Target sequence, a YdhG-like domain-containing protein from Acholeplasmataceae: MKLNSVLEYLETLDSKTKNKIITLRNTILNFDSRITETISYNMPAYKINKAILYYFVYKNHIGIYPHGEAINYFKEELKNYKCSKGAIQIPIDDEIPLELIVKILDFNIKTLENKEL

Starting binder, a 124-residue nanobody: QVQLQESGGGLVQAGGSLRLSCAASGRTFRIYPYGWFRQAPGKEREFVAAVITYDGSTYYADSVKGRFTISRDNAKNTVFLQMNSLKPEDTAVYYCAGSDTPSKRVGEKDFDYWGKGTQVTVSS

The two are predicted to dock like this:
């Protein structure tokens, strides 16, 4: 199904998962006033100039896509999560590690600012 | 950089209310805790209240809990301190503070940016 908004995406989720994603979404949007929300590749995407984070809910996990630099930088904090090709896989029944997500956002934004964002 | 400007101070009778505002300007898009501190004459500056911008968590000193409320307008980078049931002991200069480090630590040394303060005087 082709999505036009993240609100439309949220309506595709069961209620427990939807509540977790709403909390994640609000955390991202409140983190930095420059962040905008869109759909890219049929996934919720968050950008300043470039995308800084995507997420998507799969059958058995939530994928967080923060780019490879962040995954490498936080590899010790991520050691208990399956990570593949730019994605962190959070088991569908686990709590989303919001404090780690906040650190990843901070890292990505500061990296973009060093490239004169 | 970031500049913080308090307003809303003044003279008020005991039992009254005041609302302080703190306007942030400059590179404000990433201020993660905002806080209020106060300093009475001859005393050390003490923590009053803080809010964590990205999840809305709030913290209060025991001496103000239930009487003061910190809140934030995310769109305008403005923080408020609603002060109810004011006592003469609340008389102080009130300072707004902020940090661009994402942390839930709210001690005086965890804040990088400070306003010049606004006087609150509570008369009996």
């Amino acid at each position: 199904m082709k999505l036009n908004s993240v609100l439309e995406y949220l309506e595709t989720l069961d209620s427990k998962t939807k509540n977790k994603i709403i909390t994640l979404r609000n955390t991202i949007l409140n983190f930095d006033s420059r962040i905008t929300e869109t759909i890219s590749y049929n996934m919720p995407a968050y950008k300043i100039n470039k995308a800084i984070l995507y997420y998507f809910v799969y059958k058995n996990h939530i994928g967080i896509y923060p780019h490879g630099e962040a995954i490498n930088y936080f590899k010790e904090e991520l050691k208990n999560y399956k990570c593949s090709k730019g994605a962190i896989q959070i088991p569908i029944d686990d709590e989303i590690p919001l404090e780690l997500i906040v650190k990843i956002l901070d890292f990505n934004i500061k990296t973009l600012e060093n490239k004169e964002l | 950089q970031v500049q913080l400007q308090e307003s809303g101070g003044g003279l008020v009778q005991a039992g009254g209310s005041l609302r302080l505002s703190c306007a942030a300007s400059g590179r404000t898009f990433r201020i993660y805790p905002y806080g209020w501190f106060r300093q009475a004459p001859g005393k050390e500056r003490e923590f009053v209240a803080a809010v964590i911008t990205y999840d809305g968590s709030t913290y209060y000193a025991d001496s103000v809990k239930g009487r003061f409320t910190i809140s934030r307008d995310n769109a305008k980078n403005t923080v408020f301190l609603q002060m109810n049931s004011l006592k003469p002991e609340d008389t102080a200069v009130y300072y707004c503070a902020g940090s661009d480090t994402p942390s839930k630590r709210v001690g005086e040394k965890d804040f990088d940016y400070w306003g010049k303060g606004t006087q609150v005087t509570v008369s009996s």

The site comprised the target's helical residue F31, the adjoining D32–S33–R34 loop, and a helical face running from E99 to E113. In the starting binder's CDR1, F29 lay against target D32 and R34 and made a backbone-to-backbone hydrogen bond with S33, while R30 formed salt bridges with target D32, D106 and E113. Binder Y32 (CDR1), Y54 (CDR2) and P102 (CDR3) gathered around target F31, and binder K104 (CDR3) paired with target E99.

Numbering is sequential along each chain and follows no antibody scheme. All structures and binding outcomes here are computed estimates, and none was measured.

The first design combined R30K and Y54S, and predicted binding moved sharply downward. It could not be placed reliably on the target. Lysine kept the charge but lacked arginine's broad hydrogen-bonding head, and serine removed the ring that had covered target F31 and V102. Either swap could have been responsible.

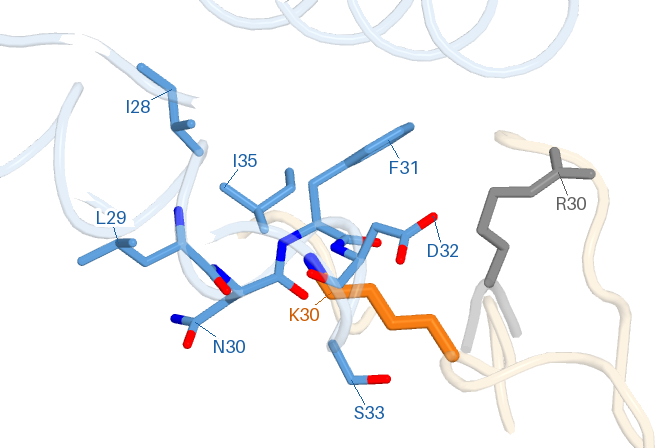
R30K overlaid on the earlier pose near target F31, D32 and S33, with the old side chain gray, the new one orange and target residues blue. Each close-up shows one of several predicted models, with close polar atoms joined by dashes; some don't hold up in repeat predictions, and the text doesn't count them.

For the binder carrying Y32E and D100L, modelled association was strongly disfavored relative to the running best, still the starting design. Binder Y32 had rested on target F31, whereas D100 had only grazed target K110. No dependable pose emerged. A carboxylate is plausibly a poor partner for a phenyl ring, but the swaps were not separated.

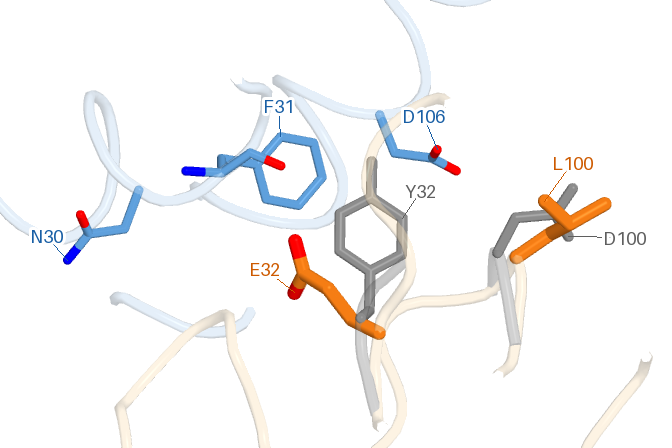
Y32E and D100L overlaid on the earlier pose, with target N30, F31 and D106.

F29L left the binder's predicted hold on the target looser. Phenylalanine had lain along target D32 and R34, and the leucine variant's placement was uncertain. Since both side chains are hydrophobic, the flat ring may have mattered more than greasiness alone.

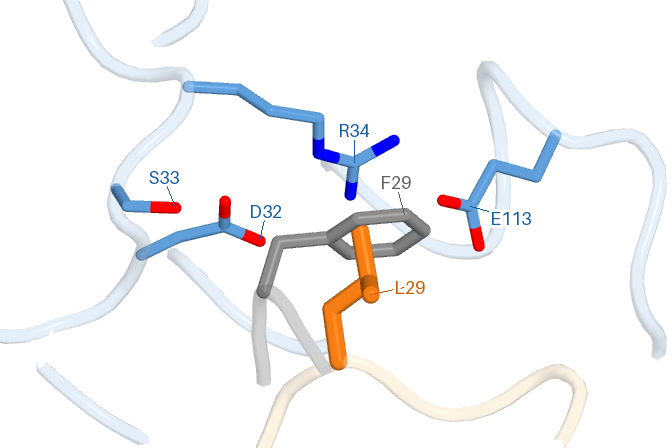
F29L beside target D32, S33, R34 and E113.

With R30E and K104H, expected binding went down. Both original residues had formed salt bridges with acidic target side chains. The new contacts could not be assigned, but glutamate would probably be repelled by target D32, D106 and E113, and a mostly neutral histidine would pair less well with E99.

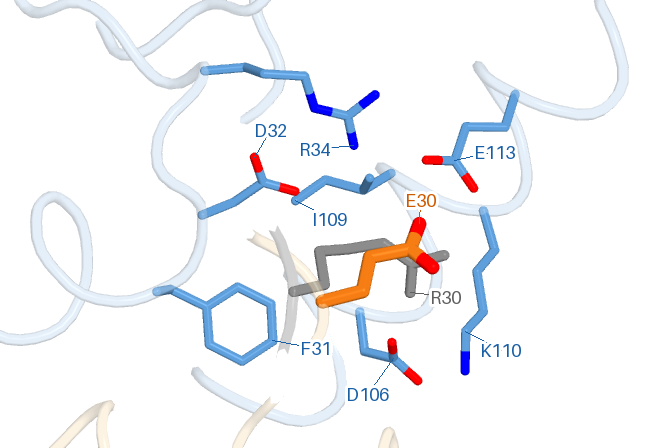
R30E overlaid on the earlier pose, with target residues including D32, D106 and E113.

For the design with Y32E and Y54S, computed association was disfavored relative to the running best. These swaps replaced the tyrosines around target F31 with smaller polar residues, and no clear binding arrangement remained. Loss of cover over the hydrophobic patch was a likely cause.

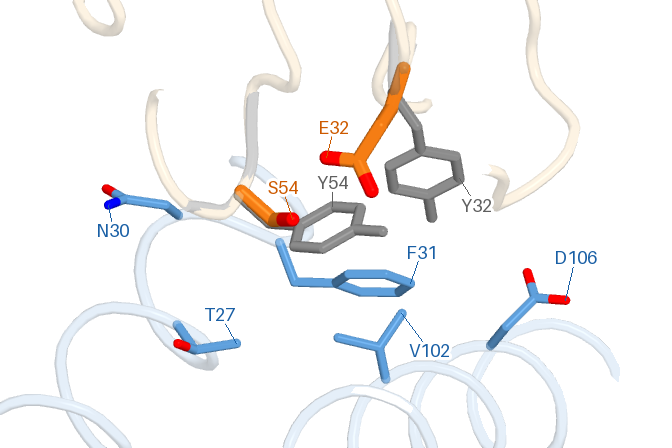
Y32E and Y54S overlaid on the earlier pose, near target T27, F31 and V102.

R30H alone left the modelled hold much looser. The variant had no trustworthy pose to compare with arginine's salt bridges. Histidine is shorter and largely uncharged, which suggested that this position needed reach, positive charge or both.

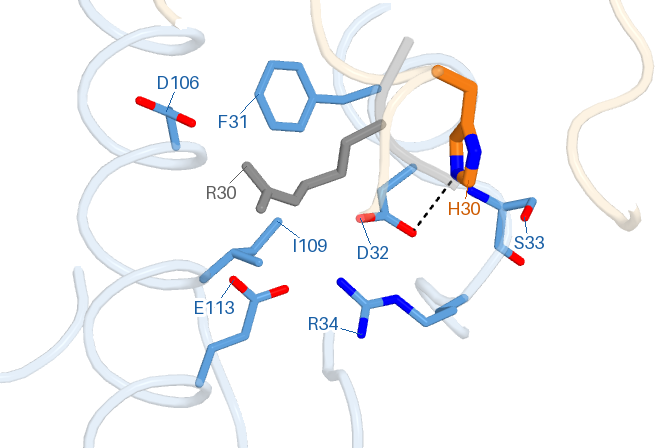
R30H with target residues including D32, R34, D106 and E113.

Pairing F29W with R30Y sent predicted binding steeply downward. The original residues had engaged the target's loop and nearby acids, while their replacements could not be located with confidence. Given the R30H result, losing arginine might have been enough, so tryptophan's own effect stayed unknown.

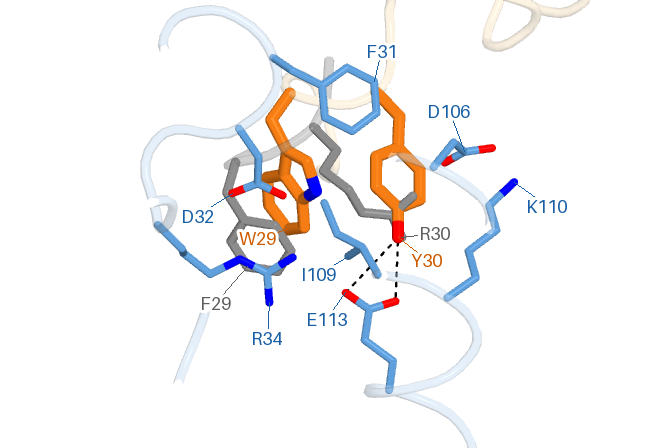
F29W and R30Y near target D32, R34, K110 and E113.

For the binder carrying F29Y and Y54S, association was predicted to be less favorable than for the running best. Its position on the target was unresolved. Tyrosine preserved a ring at binder position 29, whereas serine removed the one that had met target F31 and V102, making Y54S the more suspect swap on chemical grounds.

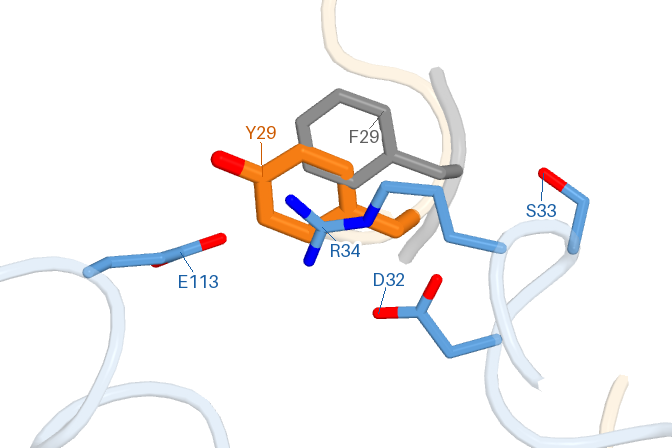
F29Y overlaid on the earlier pose, with target D32, S33, R34 and E113.

Y32A with Y54W left the expected hold about as it was. Alanine gave up the contact with target F31, and tryptophan lay against target T27 and V102 instead of F31 and V102. Binder R30 picked up contact with F31, while binder K104 lost its salt bridge to E99. Gains and losses may have cancelled, and the starting design remained the running best.

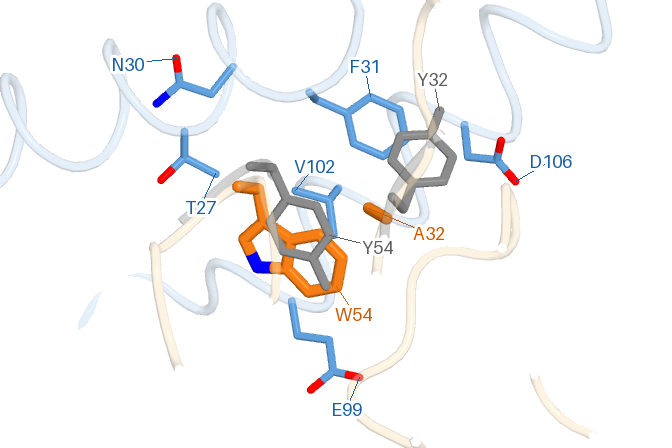
Y32A and Y54W with target residues including T27, F31, E99 and V102.

With Y32H, the direction of predicted binding was upward. Histidine still rested on target F31, as tyrosine had, and added a hydrogen bond to that residue's backbone. Its compact ring apparently put a polar nitrogen within reach of the main chain without sacrificing packing. This design became the running best.

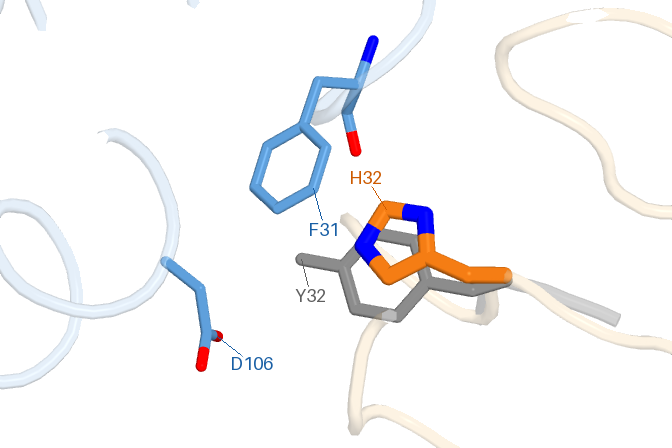
Y32H beside target F31 and D106.

For the binder then carrying H32L, modelled association was disfavored relative to the new running best. Leucine touched target F31 but could not make the side-chain hydrogen bond, supporting the idea that this bond was useful. Other packing also shifted: binder P102 gained target V102, while binder R30, Y54 and K104 lost their packing against target D32, F31 and E99, respectively. H32 was kept.

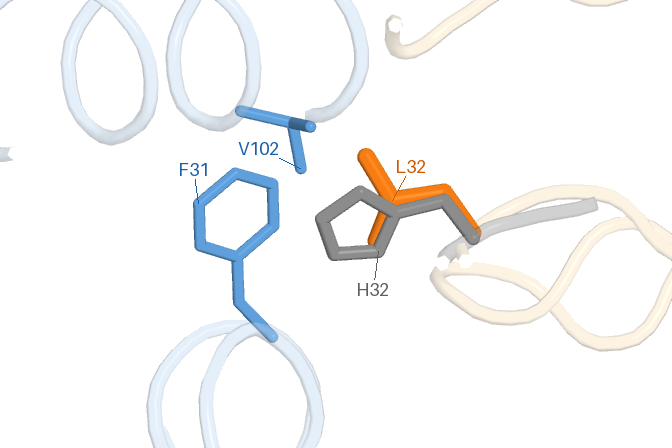
H32L beside target F31 and V102.

R30I left the computed hold far looser. In the running best, arginine had lain against target D32 and K110 and formed a salt bridge with E113, despite the nearby positive charges of target R34 and K110. The isoleucine variant found no convincing placement, presumably because a short, branched hydrocarbon could not replace that long, charged side chain.

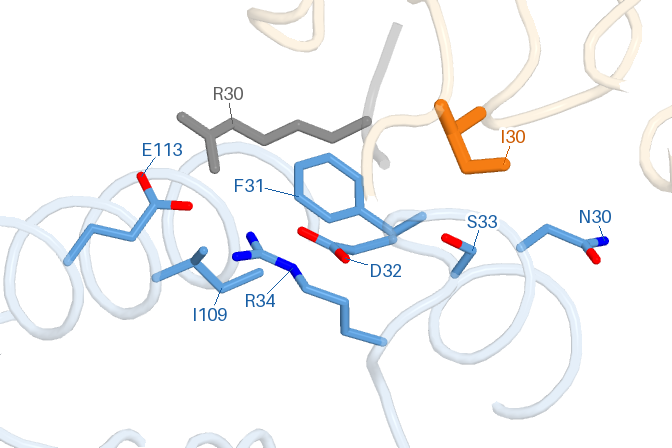
R30I overlaid on the earlier pose, near target D32, R34 and E113.

F29Y and P33R together moved predicted binding sharply upward. Y29 lay against target D32 as well as R34, though the backbone hydrogen bond to target S33 was gone. Binder position 33 had no persistent target contact as either proline or arginine. Elsewhere, binder P102 gained contact with target V102, and binder R30 stopped packing against target D32. Binder R27 lost both an unfavorable approach to target R34 and a salt bridge with E113.

These mixed changes did not readily explain so large a gain. Replacing proline might have let CDR1 settle differently, but neither swap was tested alone. Both were carried forward with H32 in the new running best.

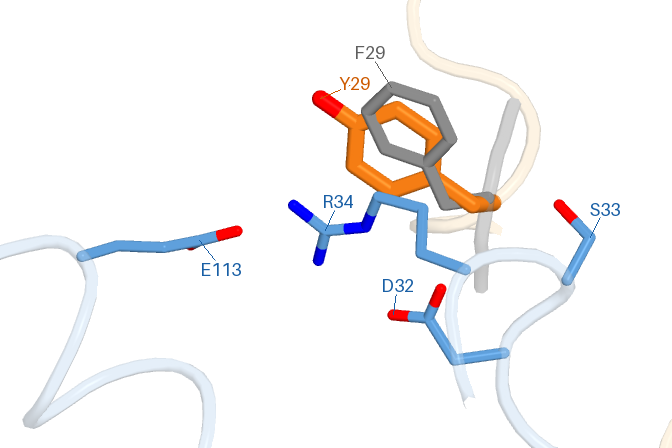
F29Y beside target D32, S33, R34 and E113.

For the design with S103D and K104R, expected association was on par with the running best. Binder position 103 made no lasting contact before or after, and arginine reproduced lysine's packing and salt bridge with target E99. Binder Y54 lost its hydrogen bond and packing with E99 at no evident net cost. Neither swap was kept.

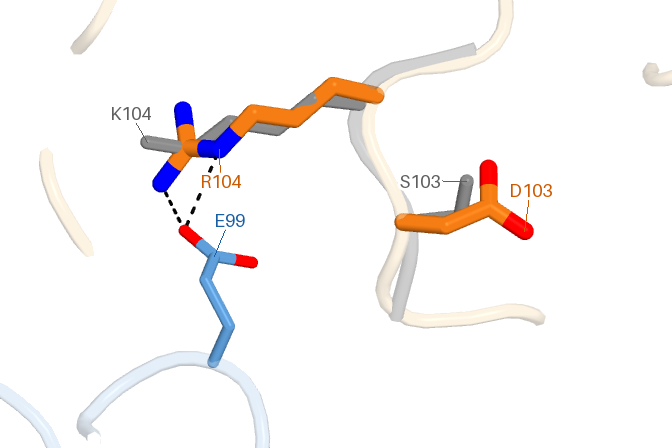
S103D and K104R with target E99.

K104R with G107A produced no appreciable movement in predicted binding. The salt bridge to target E99 persisted, and binder Y54 again lost its contacts with that residue. Neither glycine nor alanine at binder position 107 steadily engaged the target, and the running best stood.

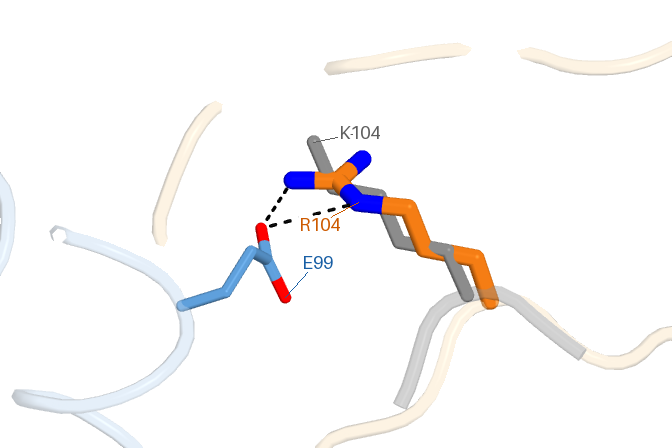
K104R beside target E99.

K104R by itself left the modelled hold about as it was. Arginine maintained the packing and salt bridge with target E99, while binder Y54 lost its packing there. Either long, positive side chain therefore seemed adequate, and lysine was retained.

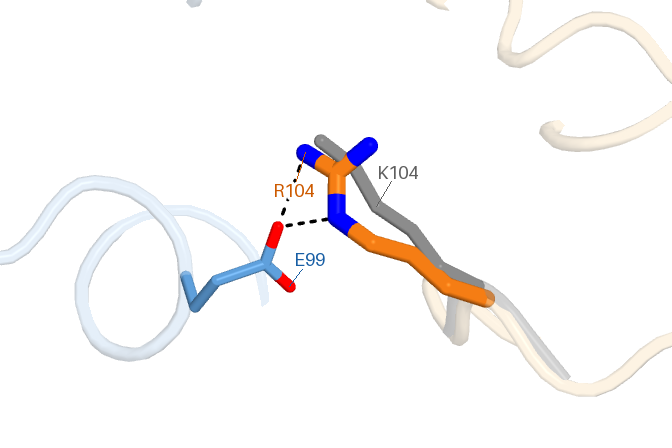
K104R and target E99 in close-up.

The best design overall carried F29Y, Y32H and P33R. It was predicted to bind far better than the start, with moderate confidence in its modelled interface.

Final sequence: QVQLQESGGGLVQAGGSLRLSCAASGRTYRIHRYGWFRQAPGKEREFVAAVITYDGSTYYADSVKGRFTISRDNAKNTVFLQMNSLKPEDTAVYYCAGSDTPSKRVGEKDFDYWGKGTQVTVSS

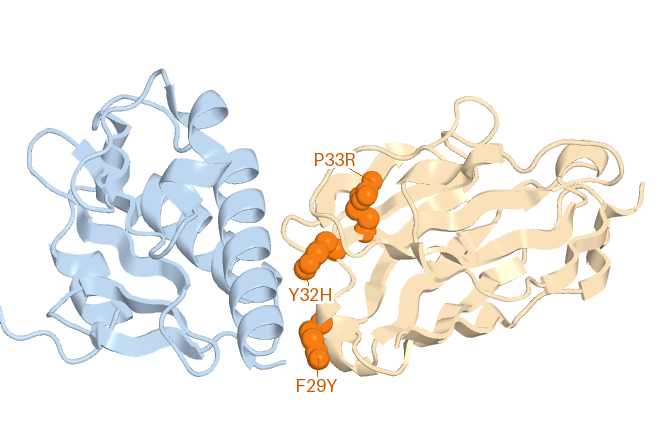
The whole final complex, with the target pale blue, the binder pale orange and the side chains of F29Y, Y32H and P33R as orange spheres.

Overall, the predictions favored a binder that covered target F31 and V102 and reached the flanking acids with long, positive side chains. Binder Y54 and P102 supplied the cover, although P102 was never varied and Y54 never changed alone. Position 32 did best with histidine, which both packed against target F31 and hydrogen-bonded to its backbone. Position 29 appeared to suit an aromatic ring against the target's loop, with the best result from tyrosine accompanied by binder R33. Arginine was favored at position 30, facing target E113, while lysine or arginine served at 104, facing target E99.

The predictions argued against leucine at binder position 29 or 32, against the combinations containing Y32E or Y54S, and most consistently against replacing R30.